A binder for this site on a bacterial ribbon-helix-helix domain-containing protein faces a mixed surface. The target's helices present nonpolar side chains among amides, hydroxyls and charges, so covering the former risks stripping water from the latter.

Target sequence: MRDRRSVVRVQTGVRMEKRILQVLKALANSLDLTLGDLLEGIVLHAFEGKAPFSPGTLEKIRTLRQVYDLDLEAADSHQLTEPPAGPSRRRASRKTNARHR

Starting minibinder, 73 residues: PSEEFKRLYDALSPEKKEYAKIIFYALSDDLARLFEYGEGSSEALEIGEGILEFIAKNPEKAKNVVRNLLANQ

Here is the predicted structure of the unmutated complex.
Amino acid sequence: MRDRRSVVRVQTGVRMEKRILQVLKALANSLDLTLGDLLEGIVLHAFEGKAPFSPGTLEKIRTLRQVYDLDLEAADSHQLTEPPAGPSRRRASRKTNARHR
Amino acid sequence: PSEEFKRLYDALSPEKKEYAKIIFYALSDDLARLFEYGEGSSEALEIGEGILEFIAKNPEKAKNVVRNLLANQ
């Protein structure tokens, strides 16, 4: 295995729960990684069924969750909703339907 | 450091400033340098301001965070 691998990266946008993103950005800073590097590492570990973080890193995450009031848990995934947006000129995103879910 | 960071920090009581020191040093070298020398990336400033706001608005939670950090470090 080589020290580094040449890859192609692309840029895309996502909508993510605000506090999750705040914790991710702060964790990336704590680990001296870009947000993209952090997410790639998490995703690759998840694809292999591996835990991505050491106990020490999990302690940092616990602190950051309190700083940003992130009380969502894994059981909440896929069960999150957004309140209806008012009229918008940027996008007529009706998004997702949602369901009423 | 940014004017907003300085304003948030200067408004903290001495006890809360000590909480900020402990939290900054526990989280990253980048935040520790920001606290100690006023030098930091735009990312560190954003995170640091968030921590200062947390301490100001949630002093009991901040005290608990500090207690846990000292017990584990």

All structures and binding effects described here are computed, and none has been measured.

At the start, binder Leu27, Ser28 and Asp30 lie against target Asn29 and Ser30, with Leu27 also reaching target Thr63 and Leu64. Binder helix 4 lays Ile47, Ile51 and Phe54 across target Ala26, Asn29, Gln66 and Val67, while helix 5 runs past target Glu59 and Thr63.

Round 1 makes Asn68Arg in binder helix 5, where the asparagine has no lasting contact with the target. The mutant is predicted to bind more tightly and becomes the working design. Arg68 forms a salt bridge with target Glu59, hydrogen-bonds to target Thr63 and Gln66, and rests against target Arg62. Its reach to these polar partners probably outweighs both the like charge of Arg62 and the loss of the hydrogen bond from binder Asn72 to Glu59.

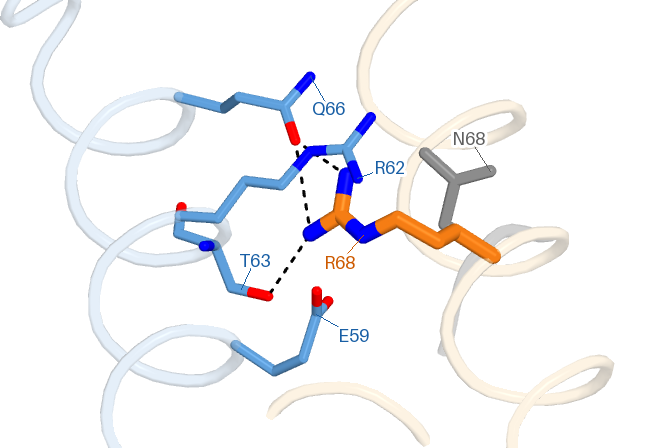
Binder Asn68Arg, with the old side chain gray, the new one orange, and target Glu59, Arg62, Thr63 and Gln66 blue. In every panel, a dashed line is a polar contact in that particular model; the discussion ignores those that don't recur across predictions.

Round 2 tests Leu27Ala in binder helix 2. The leucine nestles against target Lys60, Thr63 and Leu64 and makes a backbone hydrogen bond to target Ser30. Modelled binding moves sharply downward, and the mutation is dropped. Alanine keeps the hydrogen bond but none of that packing, and binder Ile51 leaves target Val67. A methyl group appears too small to fill this space.

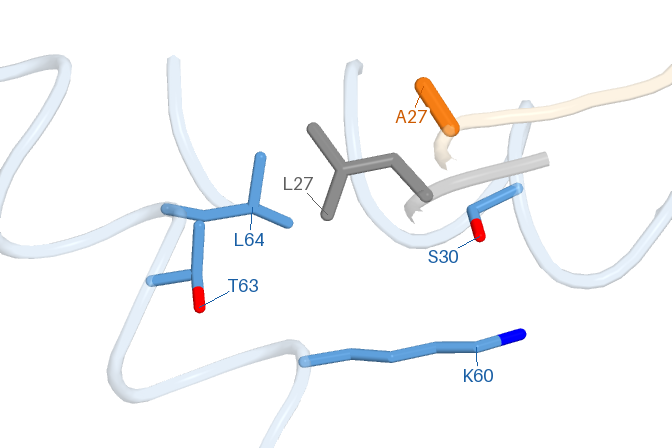
Binder Leu27Ala with target Ser30, Lys60, Thr63 and Leu64.

Round 3 places Ser28Thr in the adjoining binder loop, where serine hydrogen-bonds to target Asn29 and touches target Ser30. Predicted affinity declines steeply, so serine stays. Threonine still touches Ser30 but loses the bond to Asn29, and binder Ile51 again parts from target Val67. The added methyl may keep the hydroxyl from turning toward its partner.

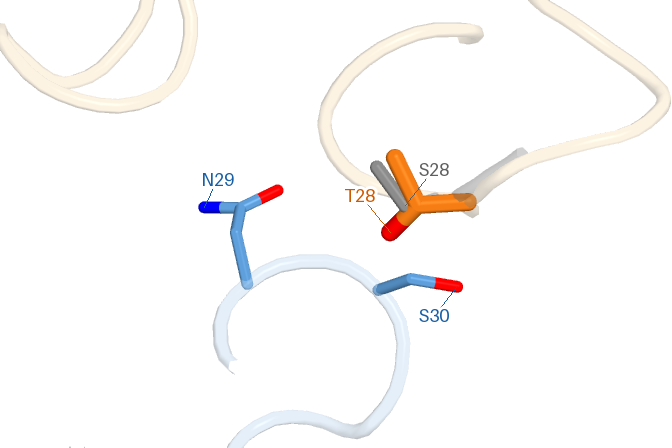
Binder Ser28Thr with target Asn29 and Ser30.

Round 4 makes Lys6Arg in binder helix 1, at a lysine with no persistent target contact. The variant is expected to bind much like the working design and is not kept. Arginine finds no partner either, consistent with a charge-preserving swap away from the interface.

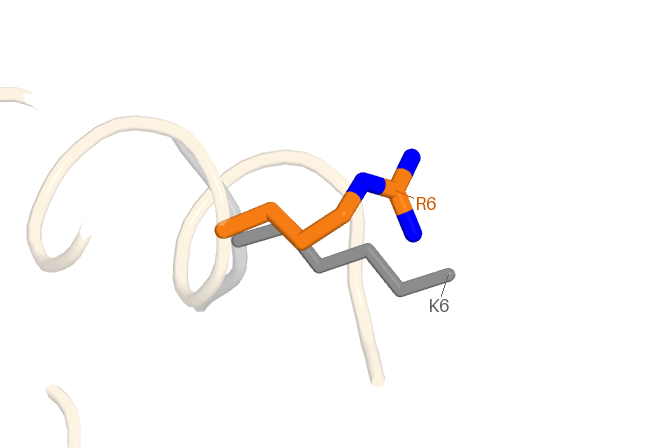
Binder Lys6Arg, with no target residue near enough to draw.

Round 5 combines Leu27His + Arg68Tyr. Binder Leu27 packs against target Lys60, Thr63 and Leu64, while binder Arg68 engages target Glu59, Arg62, Thr63 and Gln66. Per the model, binding moves neither up nor down, and the pair is set aside. His27 shifts toward target Ala26, hydrogen-bonding to its backbone and to target Asn29 while still contacting target Ser30 and Leu64. Tyr68 merely leans on Glu59. The histidine's new bonds may offset those lost with arginine, although neither mutation is tested alone.

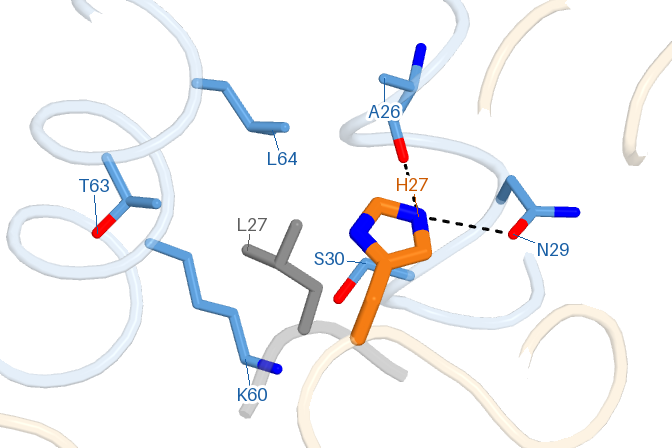
Binder Leu27His with target Ala26, Asn29, Ser30, Lys60, Thr63 and Leu64.

Round 6 introduces Ile51Tyr in binder helix 4, where isoleucine sits against target Val67. Computed affinity declines, and isoleucine is retained. The ring reaches target Ala26 and Leu64 as well as Val67, and binder Lys61 gains a salt bridge to target Asp69. However, binder Leu27 loses its packing against target Lys60, Thr63 and Leu64, suggesting that tyrosine wins its contacts by displacing a useful neighbour.

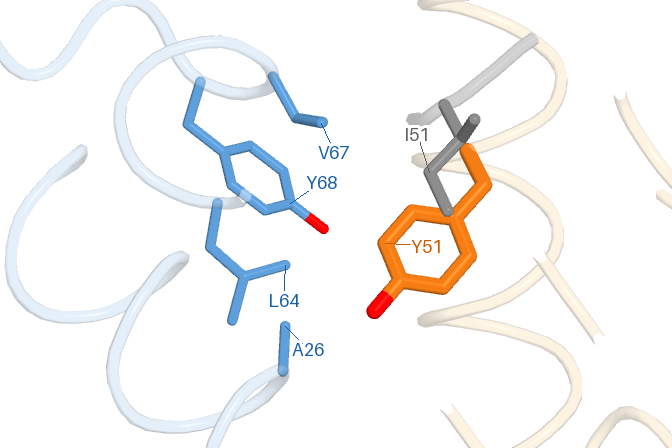
Binder Ile51Tyr with target Ala26, Leu64, Val67 and Tyr68.

Round 7 tests Asp30Tyr in binder helix 3, replacing a hydrogen-bond partner of target Asn29. The mutant is predicted to bind more loosely and is discarded. Tyrosine instead contacts and hydrogen-bonds to target Asp32. The short carboxylate's bond to the Asn29 amide seems worth more than this substitute.

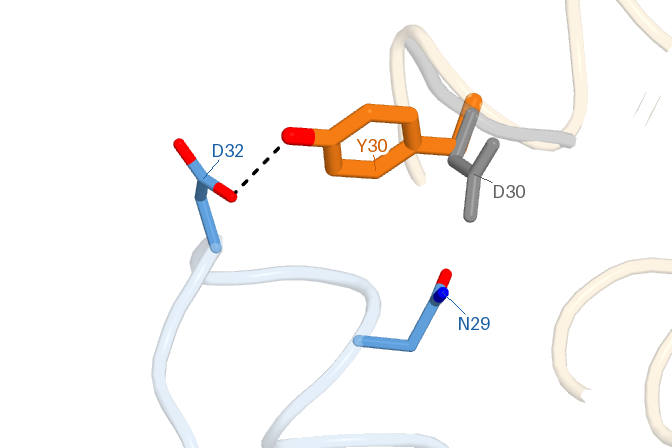
Binder Asp30Tyr with target Asn29 and Asp32.

Round 8 pairs Phe54Asp + Leu69Gln. Binder Phe54, in helix 4, covers target Gln66 and Val67, and binder Leu69, in helix 5, only grazes target Thr63. Modelled binding moves far downward, and neither mutation is kept. No reliable bound structure emerges from which to read new contacts. Placing a carboxylate against valine is a plausible cost, but the effects of the two mutations cannot be separated.

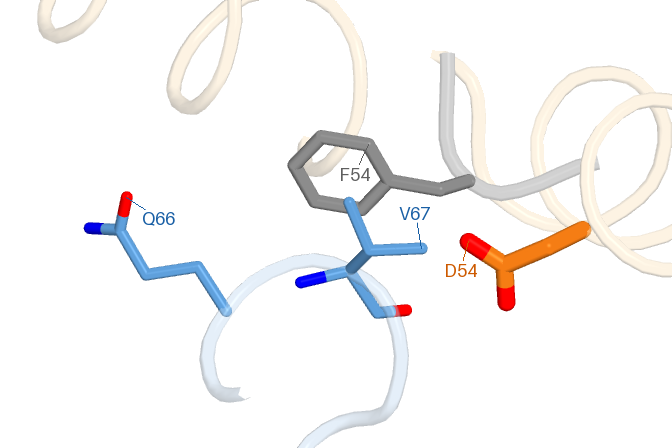
Binder Phe54Asp with target Gln66 and Val67.

Round 9 makes Ile47Thr in binder helix 4, where isoleucine lies across target Ala26 and Asn29. Predicted affinity falls greatly, leaving the working design unchanged. Threonine retains only Ala26. Binder Glu43 now touches Asn29, and binder Ser28 loses its hydrogen bond to that residue. A smaller, polar side chain probably weakens both the packing and the neighbouring polar contacts.

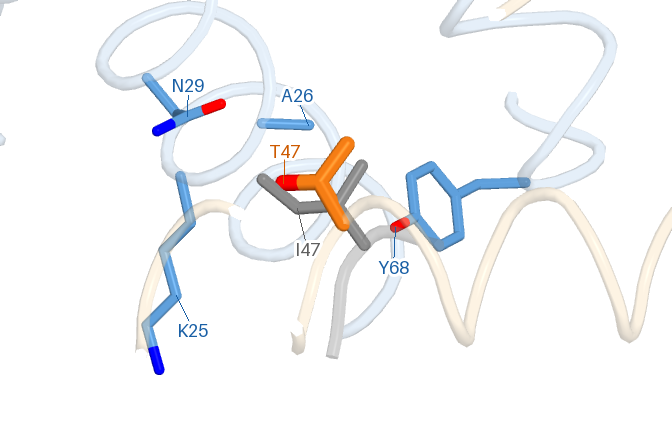
Binder Ile47Thr with target Lys25, Ala26, Asn29 and Tyr68.

Round 10 tries Ile47Val at the same contact with target Ala26 and Asn29. This binder is expected to hold the target more loosely and is not adopted. Valine keeps both partners, but binder Ile51 loses target Val67. The penalty is milder than for the similarly sized threonine, which suggests that nonpolar character and length both contribute.

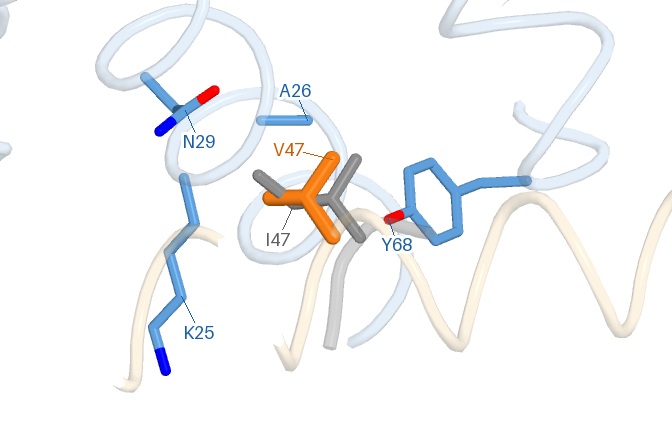
Binder Ile47Val with target Lys25, Ala26, Asn29 and Tyr68.

Round 11 tests Ile47Tyr, again replacing the isoleucine over target Ala26 and Asn29. Per the model, binding moves steeply downward, so isoleucine remains. Tyrosine keeps those contacts, touches target Lys25 and hydrogen-bonds to its backbone. The contacts do not explain the loss, though the ring may fit poorly in a space suited to isoleucine.

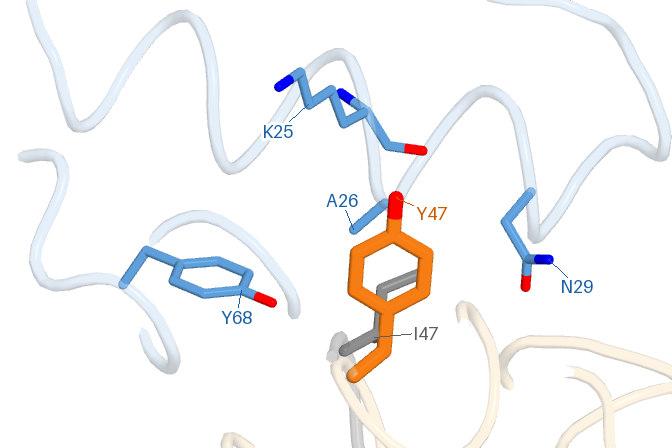
Binder Ile47Tyr with target Lys25, Ala26, Asn29 and Tyr68.

Round 12 introduces Ile51Lys where the binder meets target Val67. Computed affinity declines severely, and the mutation is rejected. The variant cannot be placed on the target with confidence. A likely cause is the cost of burying a charged amine against a nonpolar patch.

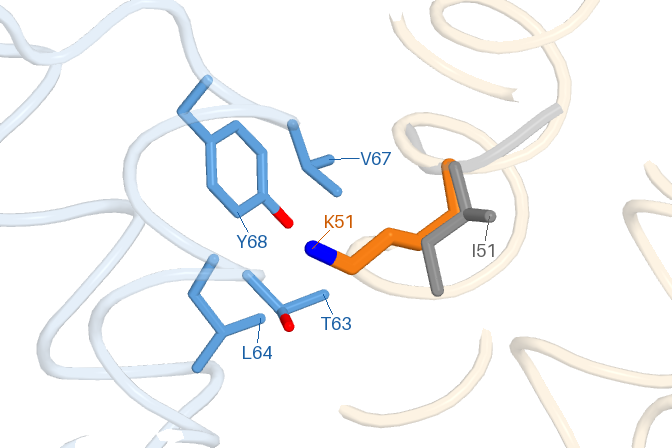
Binder Ile51Lys, laid onto the earlier design's pose, with target Thr63, Leu64, Val67 and Tyr68.

Round 13 makes Val66Ala in binder helix 5, at a valine with no stable target contact. The mutant is predicted to bind more tightly, and Ala66 joins Arg68 in the working design. Alanine has no stable contact either, so the interface offers no direct explanation. Its greater helix propensity might steady the helix that carries Arg68.

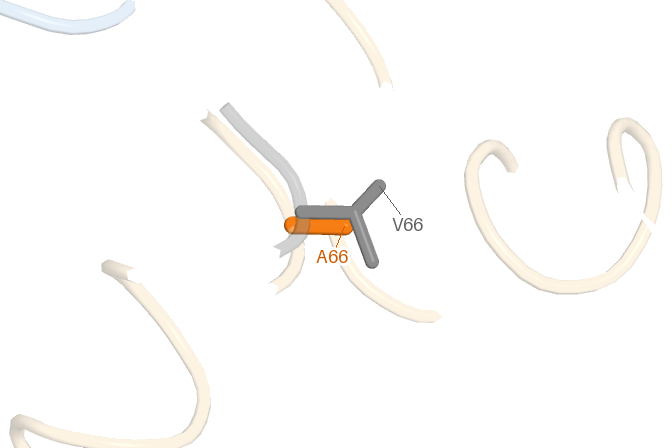
Binder Val66Ala, with no target residue near enough to draw.

Round 14 tests Phe35Tyr in binder helix 3, where the ring does not consistently touch the target. Modelled binding stays about level, and phenylalanine is retained. The added hydroxyl picks up no target partner, which probably accounts for the lack of effect.

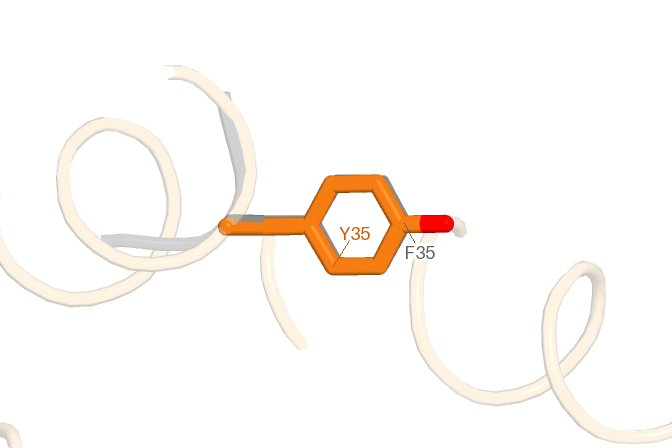
Binder Phe35Tyr, with no target residue close enough to show.

Round 15 combines Leu27Thr + Ser28Thr. Both original binder residues contact target Ser30; the leucine also meets target Lys60, Thr63 and Leu64, and the serine bonds to target Asn29. Predicted affinity drops sharply, and the pair is discarded. The bound arrangement is too uncertain to interpret. Ser28Thr is already costly alone, so the share due to Leu27Thr is unknown.

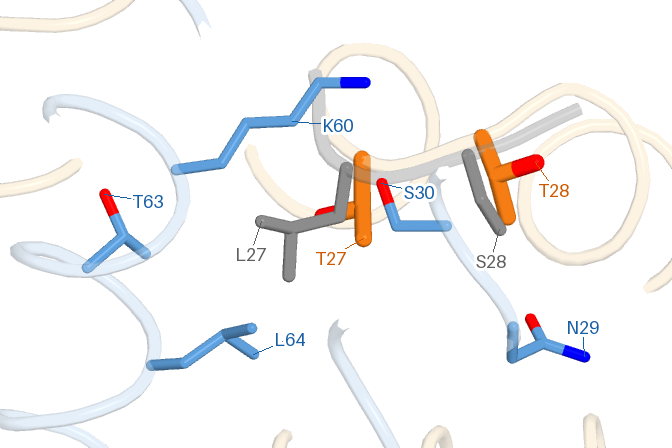
Binder Leu27Thr + Ser28Thr with target Asn29, Ser30, Lys60, Thr63 and Leu64.

Round 16 pairs Phe5Tyr + Gly50Ala. Binder Phe5, in helix 1, has no lasting target contact, and binder Gly50, in helix 4, just brushes target Val67. The variant is expected to bind more tightly, and both mutations enter the working design. Ala50 now packs against target Tyr68, Tyr5 stays off the interface, and binder Arg68 loses its hydrogen bond to target Thr63. The new methyl may fill a small gap and stiffen the helix, but neither mutation can be credited separately.

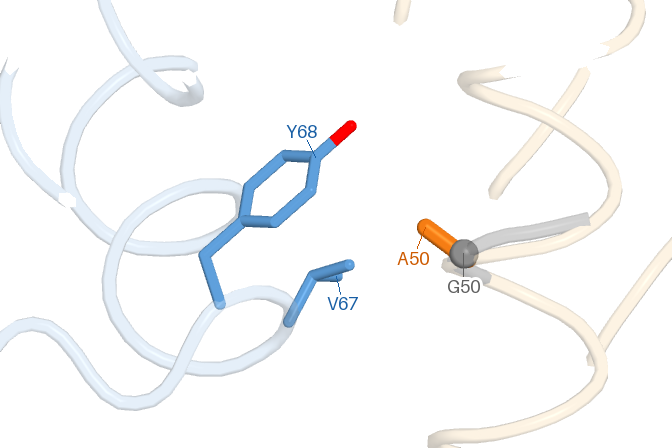
Binder Gly50Ala with target Val67 and Tyr68.

Round 17 makes Leu69Phe in binder helix 5, where leucine lightly touches target Glu59 and Thr63. Per the model, binding shows no clear movement, and leucine stays. The ring settles against target Glu59, Lys60 and Thr63, while binder Leu27 loses target Thr63 and Leu64 and binder Arg68 stops packing against Glu59. The gains and losses appear to cancel.

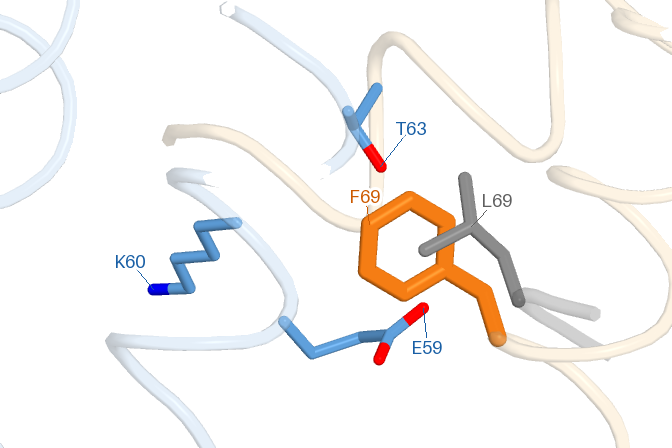
Binder Leu69Phe with target Glu59, Lys60 and Thr63.

Round 18 tests Ile23Thr + Ile51Phe. Binder Ile23, in helix 2, skims target Thr63, and binder Ile51 rests on target Val67. Computed affinity declines greatly, and neither mutation is adopted. Thr23 makes no lasting contact, whereas Phe51 spreads over target Thr63, Leu64 and Val67, and binder Leu27 loses Thr63 and Leu64. This resembles the apparent crowding by Ile51Tyr, although Ile23Thr may add its own cost.

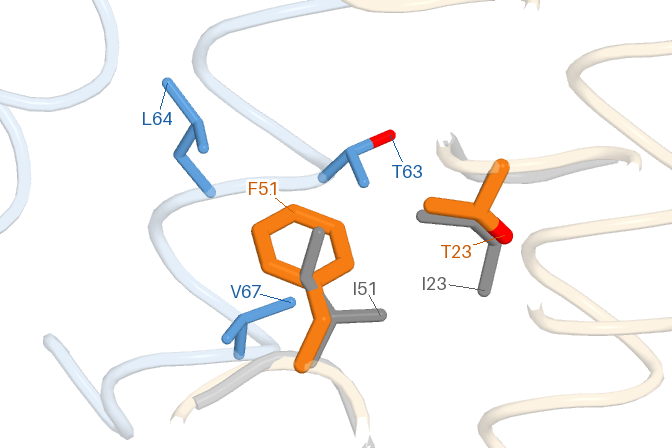
Binder Ile23Thr + Ile51Phe with target Thr63, Leu64 and Val67.

The best design overall carries Phe5Tyr + Gly50Ala + Val66Ala + Asn68Arg. It is predicted to bind far more tightly than the starting minibinder, and its interface is modelled with confidence.

Final sequence: PSEEYKRLYDALSPEKKEYAKIIFYALSDDLARLFEYGEGSSEALEIGEAILEFIAKNPEKAKNVARRLLANQ

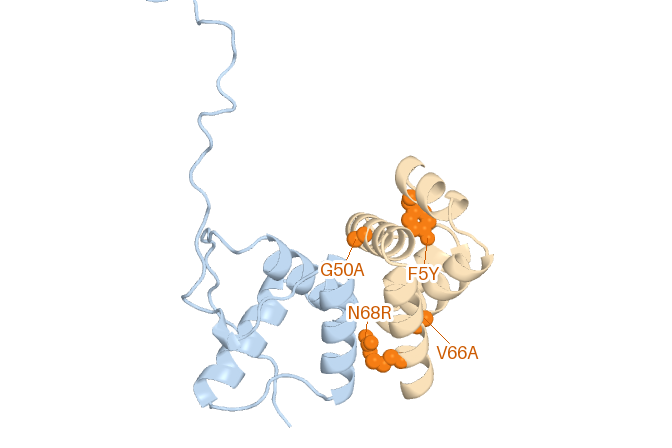
The whole final complex, with the target pale blue, the binder pale orange and the side chains that differ from the start as orange spheres.

The predictions favor a binder whose nonpolar side chains fit this target without competing for space. Binder Leu27 covers target Lys60, Thr63 and Leu64 and appears to need its bulk: alanine falls far short, and histidine is seen to be tolerated only alongside Arg68Tyr. Isoleucine is preferred at binder position 47, over target Ala26 and Asn29, and at binder position 51, over target Val67. Binder Phe54 and Ala50 extend this surface to target Gln66 and Tyr68, though neither is tested in isolation.

Around that core, the predictions favor short hydrogen-bonding side chains for target Asn29, supplied by binder Ser28 and Asp30, and a long cation at binder position 68 that reaches target Glu59 and Gln66. Alanine is preferred to valine at binder position 66 despite making no steady contact. The changes to avoid are smaller or aromatic residues at binder position 47, lysine or aromatic rings at 51, and substitutions that break the hydrogen bonds to target Asn29. Extra contacts alone do not ensure tighter predicted binding, particularly when they come at the expense of binder Leu27.